The starting design is a 68-residue minibinder of two helices, modelled against a polyketide cyclase from Bacteroidales. Its second helix lies along a largely hydrophobic surface of target strands and helices, with the first helix adding contacts alongside.

Target sequence, possibly one domain of the protein: MTEYTSEIKSIAAPLSAVYSKLSDLSNLKGMEDKLPEGKIKLTGIDSDSCTLSVNPVGQITLRIVERRQDDLIKFEAERSPMPFNVWIQLKEAAPDDTRLKITLRAELNMFVKPMLDKPLHEGVDRLAQLLASLDYA

Starting binder: SAAEEFERESDKLLKQEEEIIEAAEKVIREYAPEGEKERHIEEVRIVVRVLVAFFILLEFMLAANANN

Predicted structure:
């Protein structure tokens, strides 16, 4: 198991607003046409999970497996050729200042891991930065 | 808009996917034991594509939430 953790990001929004936006996958409805056509297709969605068809790999379901109110959202990849988890951790720094950190955990063999360490670390950090830049109002 | 940002970031991730797979294949072909090269290459392709799709899904989820 290898873990990659982002730097801590600051969000100018209340903790409860950030948590509410990030903890409900049902808000993905109506945006299916934004996915890269021919590579990724949304095939199922509800408040706890989202299923993608990923060409040529197959189907992957991302499921929220743990919700701790205003604290943590844990995702798990189901039916994935490779097990992985993602945590979004949230903390209140002030009433309108939320701190966010993302951790990815994946099973990588010893040969593959060195090739992915830097891209995955940078990718997780970029994802955290993107999340921090969204509008939570 | 959040939708425009999502499209830009997903395109960026797909380009990185190609670059990472290409670079990893080159290193594997050069350094991995002959009998293991194709297995490692296939694993890298699967792992990178799964992870990129996962990042795109997470970004998509959050762009959609910003629109609601």
């Amino acid at each position: 198991m290898t873990e990659y953790t982002s730097e801590i990001k600051s969000i100018a929004a209340p903790l409860s607003a950030v948590y509410s936006k990030l903890s409900d996958l049902s808000n993905l409805k109506g945006m299916e046409d934004k996915l890269p056509e021919g590579k990724i297709k949304l095939t199922g969605i509800d408040s706890d999970s989202c299923t993608l068809s990923v060409n040529p790999v197959g189907q992957i379901t991302l499921r929220i497996v743990e919700r701790r109110q205003d604290d943590l959202i844990k995702f798990e990849a189901e039916r994935s050729p490779m097990p992985f988890n993602v945590w979004i951790q949230l903390k209140e720094a002030a009433p309108d200042d939320t701190r966010l950190k993302i951790t990815l955990r994946a099973e990588l063999n010893m040969f593959v891991k060195p090739m992915l360490d830097k891209p995955l670390h940078e990718g997780v950090d970029r994802l955290a930065q993107l999340l921090a830049s969204l509008d939570y109002a | 808009s959040a939708a425009e940002e999502f499209e830009r970031e997903s395109d960026k991730l797909l380009k990185q996917e190609e670059e990472i797979i290409e670079a990893a294949e080159k290193v594997i072909r050069e350094y991995a034991p002959e009998g293991e090269k194709e297995r490692h290459i296939e694993e890298v392709r699967i792992v990178v594509r799964v992870l990129v799709a996962f990042f795109i899904l997470l970004e998509f989820m959050l762009a959609a939430n910003a629109n609601n």

Binder residues Val50, Leu51, Phe54, Phe55, Leu57, Leu58 and Met61 form the nonpolar middle of the interface. Every substitution below is in the binder, and each mutant is compared with the template, meaning the best design up to that point. All structures and effects on binding are computed estimates, and it would take experiments to confirm them.

The Phe54Ala mutant is expected to be a stronger binder and becomes the template. In the middle of helix 2, the phenyl ring reaches target Leu62, Phe84 and Val86, whereas alanine touches only Phe84. Fewer contacts do not by themselves explain a gain, though the ring may crowd these strands. A like-charge approach between binder Lys12 and target Arg126 also disappears.

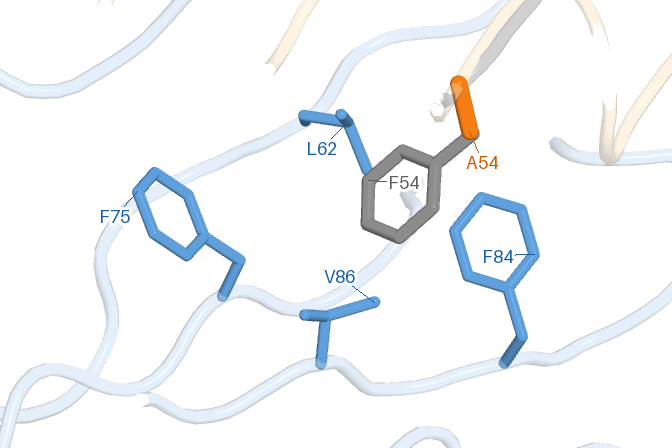
Phe54Ala beside target Leu62, Phe75, Phe84 and Val86, with the old side chain gray, the new one orange and the target residues blue. Dashes in these pictures mark polar contacts in a single prediction; the discussion ignores those that don't recur across predictions.

With Ala54Leu and Leu62Thr together, predicted binding is unchanged, and neither is kept. Leucine at 54 meets target Phe84 just as alanine does, so the site appears to accept more than a methyl group. Farther along helix 2, threonine keeps target Leu131 and exchanges Leu22 for Leu130.

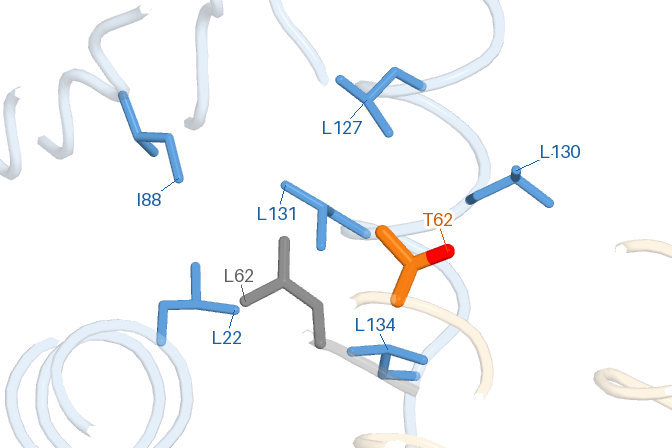
Leu62Thr among target Leu22, Leu127, Leu130, Leu131 and Leu134.

Leu57Ile makes no appreciable difference to the calculation, and the template keeps leucine. Both isomers rest against the target's strand residues Cys50, Leu52 and Leu62, which suggests that the position of the branch matters little here.

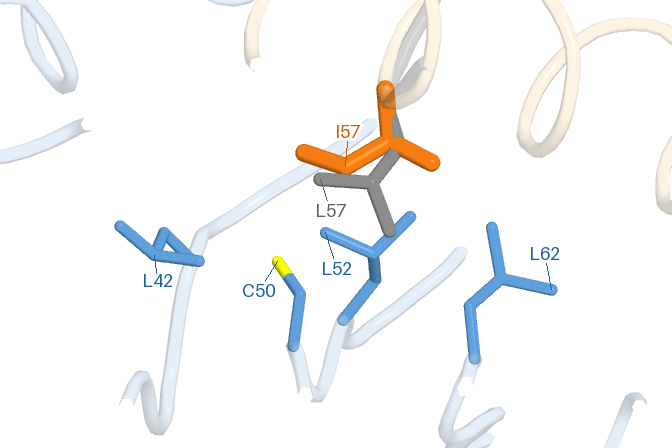
Leu57Ile with target Leu42, Cys50, Leu52 and Leu62.

Asn68Gln leaves predicted binding where it was and is not carried forward. The asparagine at the binder's C-terminus touches target Asn27, while the longer glutamine finds no lasting partner. That terminal contact seems to contribute little.

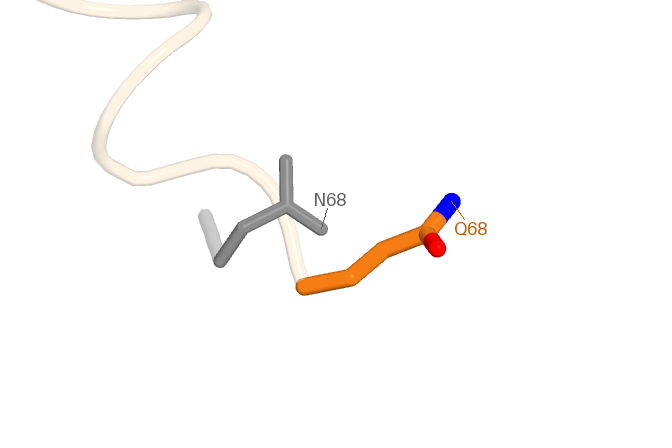
Asn68Gln, with the old binder superimposed on the new pose and no target residue near enough to draw.

The double mutant Ala64Gln and Ala66Asp is expected to bind about as well as the template, which stays. Near the end of helix 2, glutamine adds target Leu28 to an existing contact with Met31. Aspartate gives up target Leu134 for a salt bridge with Lys21, but also sits near the target's Asp135, so attraction and repulsion may cancel.

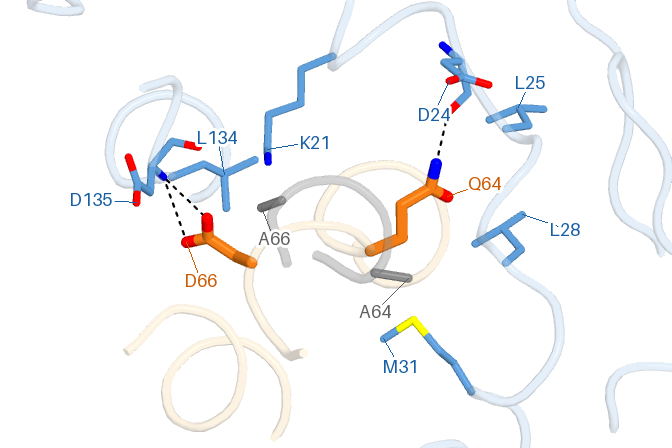
Ala64Gln and Ala66Asp near target Lys21, Leu28, Met31, Leu134 and Asp135.

Met61Phe is neither favored nor disfavored by the calculation, so methionine remains. The ring retains target Leu25 and Leu28, loses Phe75, and picks up Leu22 and Asp24. One large hydrophobic side chain apparently stands in for another.

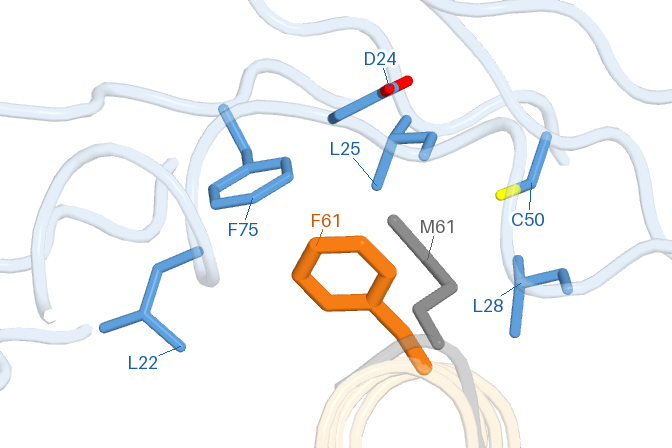
Met61Phe with target Leu22, Asp24, Leu25, Leu28 and Phe75.

For Leu14Tyr, predicted binding is unchanged and the template is retained. This helix 1 position moves from target Pro36 to Lys39 in the same loop, plausibly swapping one peripheral contact for another of similar worth.

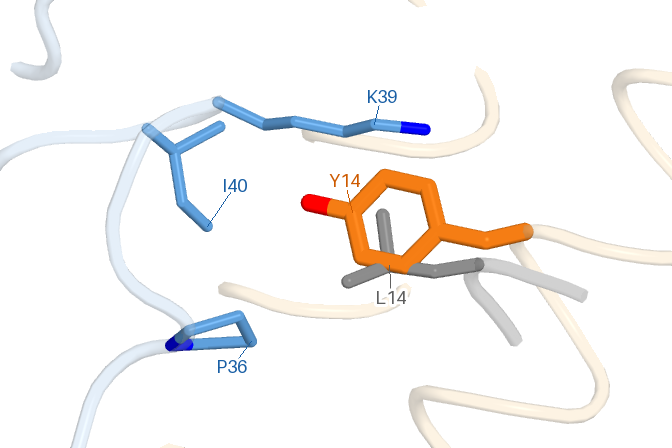
Leu14Tyr beside target Pro36, Lys39 and Ile40.

Combining Leu62Thr with Ala64Met has no clear effect on predicted binding, and the pair is set aside. Threonine preserves the contacts with target Leu22 and Leu131, and methionine reaches target Leu28 as well as Met31. Binder Asn65 also gains a hydrogen bond to the backbone of target Lys21, yet these additions bring no net advantage.

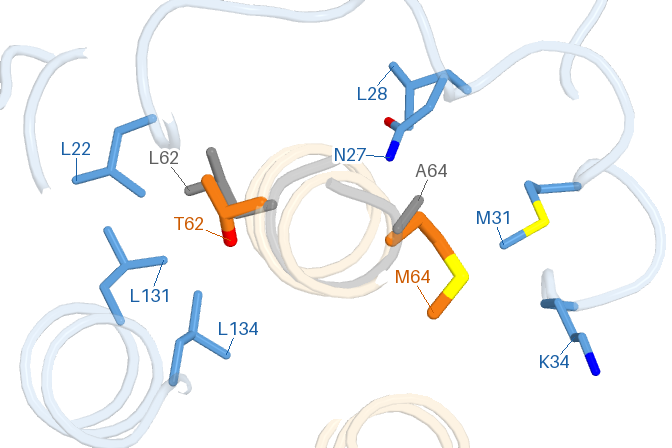
Leu62Thr and Ala64Met with target Leu22, Leu28, Met31 and Leu131.

The mutant carrying Phe6Ser and Glu9His comes out level with the template in the calculation and does not replace it. Early in helix 1, phenylalanine leans on target Leu35, whereas serine only grazes Leu130. Binder position 9 hardly reaches target Arg126 with either side chain. New helix 2 contacts, including binder Phe55 with target Leu104, may offset the missing ring.

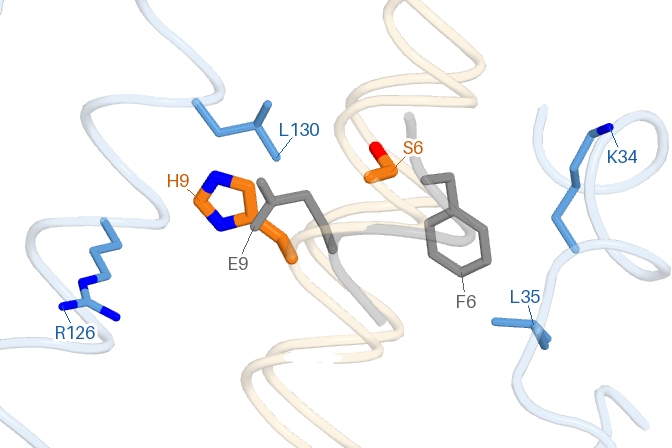
Phe6Ser and Glu9His near target Lys34, Leu35, Arg126 and Leu130.

With Val47Gln and Ala64Met, predicted binding is greatly improved, and both enter the template. Valine at 47 makes only nonpolar contacts, with target Met82 and Leu116. Glutamine keeps Met82, extends to target Leu108 and Asn109, and hydrogen-bonds to the backbone of Glu107 and Asn109. An amide suits such a loop, where backbone groups are often free to pair. Methionine at 64 adds target Lys34 to Met31, and helix 1 adjusts its contacts around target Met115 and Leu116. The hydrogen bonds are a plausible source of the gain, but neither substitution is tested alone, so the result belongs to the pair.

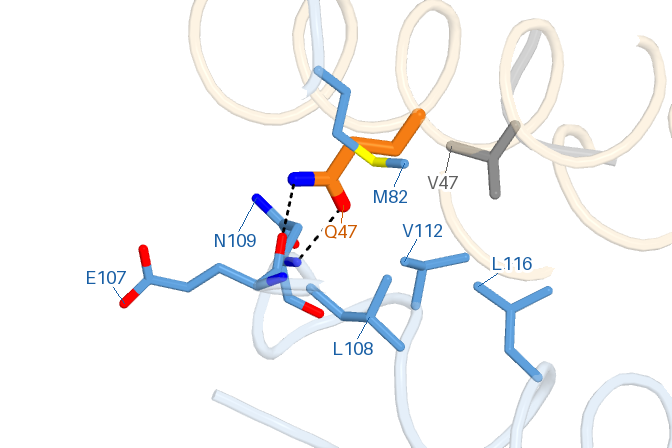
Val47Gln with target Met82, Glu107, Leu108, Asn109 and Leu116.

Leu58Pro is disfavored by the calculation and dropped. Leucine spans the target's Leu62 and Leu127, while proline reaches only Leu127, and nearby binder Met61 loses target Cys50 and Phe75. Proline lacks the backbone NH needed for helical hydrogen bonding, so it probably distorts helix 2 as well as filling less space.

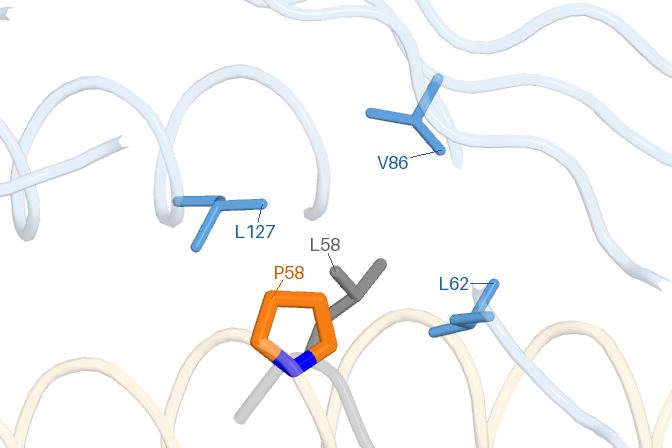
Leu58Pro beside target Leu62, Val86 and Leu127.

Leu51Ile together with Met61Glu is expected to give a weaker binder, and the template stands. Isoleucine at 51 retains target Met82 and Leu120. At 61, methionine lies among target Leu25, Leu28, Cys50 and Phe75, of which glutamate keeps only Leu28. A carboxylate in this nonpolar pocket is a likely cost, although the two substitutions are not separated.

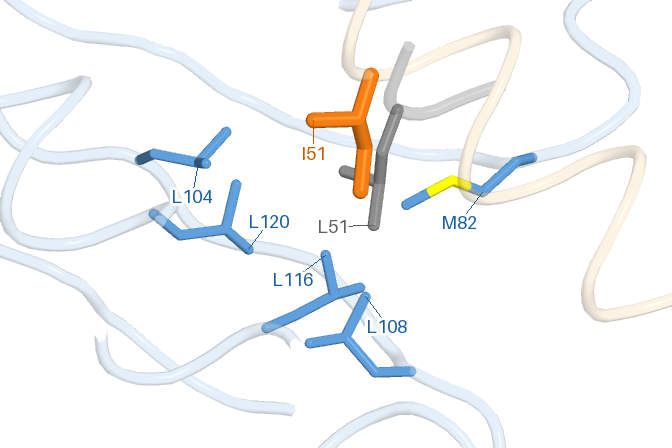
Leu51Ile among target Met82, Leu104, Leu108, Leu116 and Leu120.

Predicted binding holds steady with Glu59Tyr, which is not adopted. The glutamate's salt bridge to target Arg126 gives way to a hydrogen bond with the backbone of target Gly123 and packing against Leu127 and Leu130. The two ways of engaging this target helix seem roughly equivalent.

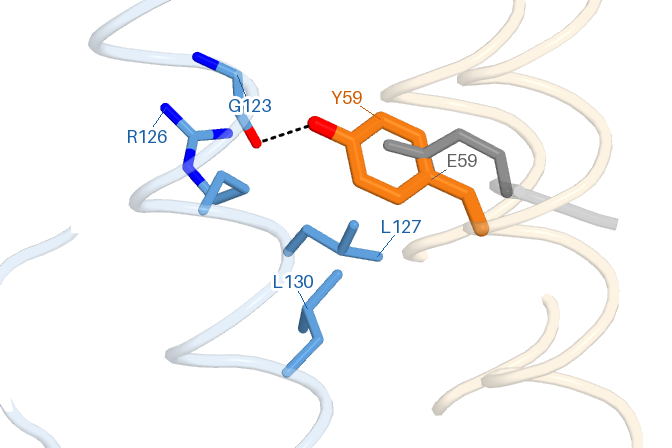
Glu59Tyr with target Gly123, Arg126, Leu127 and Leu130.

Ile46Trp reduces predicted binding, so isoleucine stays. Either side chain rests on target Pro81, and binder Val50 and Leu51 even gain contacts, so the contacts do not account for the decline. The bulky indole may simply fit poorly against this loop.

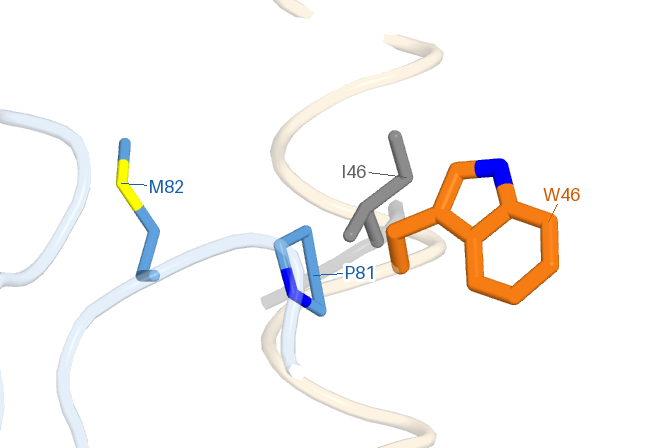
Ile46Trp beside target Pro81 and Met82.

The calculation is indifferent to Asn65Asp, and the template keeps asparagine. The two similarly shaped residues both touch target Leu134 from the end of helix 2, and the added charge forms no salt bridge.

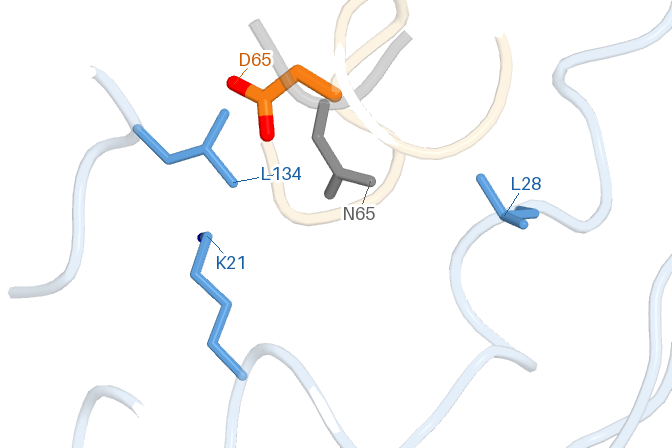
Asn65Asp near target Lys21, Leu28 and Leu134.

Leu62Thr on its own is favored by the calculation and joins the template. The smaller side chain lets go of target Leu127 while keeping Leu130 and Leu131. Around it, binder Phe60 gains target Cys50, binder Asn65 meets target Lys21, and binder Asn68 hydrogen-bonds to the backbone of target Asn27. Threonine may let this end of the binder settle differently. The same substitution brings no gain in two double mutants of an earlier template, so its benefit appears to depend on the surrounding sequence.

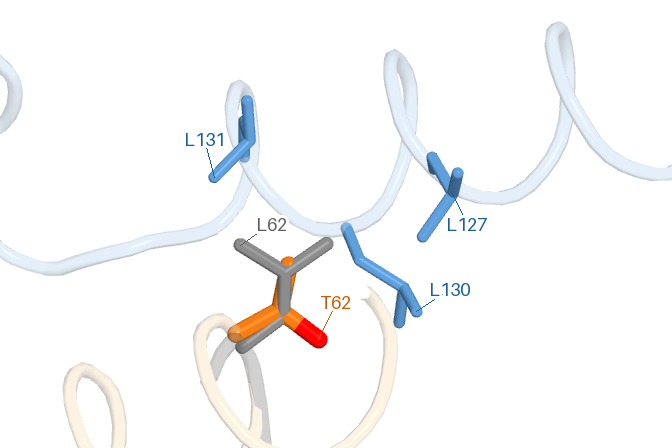
Leu62Thr with target Leu127, Leu130 and Leu131.

For Glu59Leu, predicted binding is about the same, and glutamate is retained. Leucine loses the salt bridge with target Arg126 and only brushes Leu127 and Leu130, while binder Glu9 stops packing against that arginine. Taken with the tyrosine mutant, this suggests that the salt bridge from position 59 is dispensable.

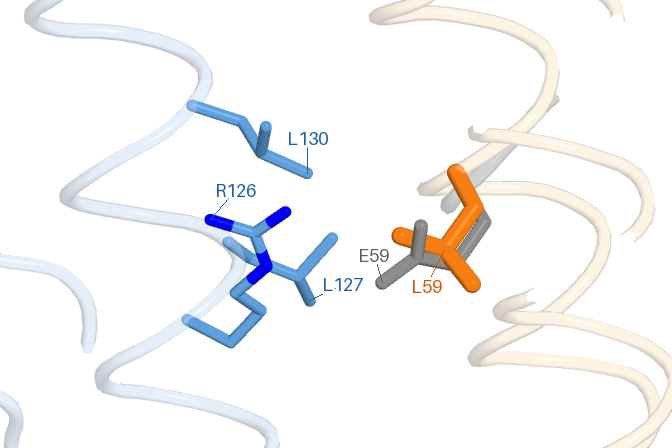
Glu59Leu beside target Arg126, Leu127 and Leu130.

The best design overall carries Val47Gln, Phe54Ala, Leu62Thr and Ala64Met. It is expected to be a much stronger binder than the starting design, and its interface is modelled with confidence.

Final binder: SAAEEFERESDKLLKQEEEIIEAAEKVIREYAPEGEKERHIEEVRIQVRVLVAAFILLEFMTAMNANN

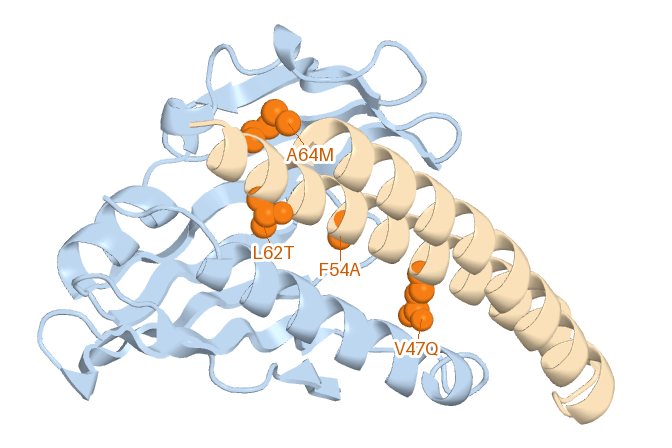
The whole final complex, with the target pale blue, the binder pale orange and the side chains that differ from the start shown as orange spheres.

Against this target, the predictions favor a continuous helix with a hydrophobic face. Binder Val50 and Leu51 sit around target Met82, binder Phe55 and Leu58 meet the target helix bearing Leu127, and binder Leu57, Phe60 and Met61 gather around target Cys50. Binder position 57 accepts leucine or isoleucine, and 61 suits a large nonpolar residue such as methionine or phenylalanine. More bulk is not always preferred: alanine ranks above phenylalanine at 54, where leucine also seems tolerated, and threonine ranks above leucine at 62 in the final background.

Toward the ends of that face, the calculation favors glutamine at 47, bonded to the backbone of the target's Glu107 to Asn109 loop, in combination with methionine at 64 against target Met31. Binder positions 14, 59, 65 and 68 tolerate the alternatives tried. The predictions argue against proline at 58, tryptophan at 46 and, with less certainty because it is tested only in a pair, a negative charge at 61.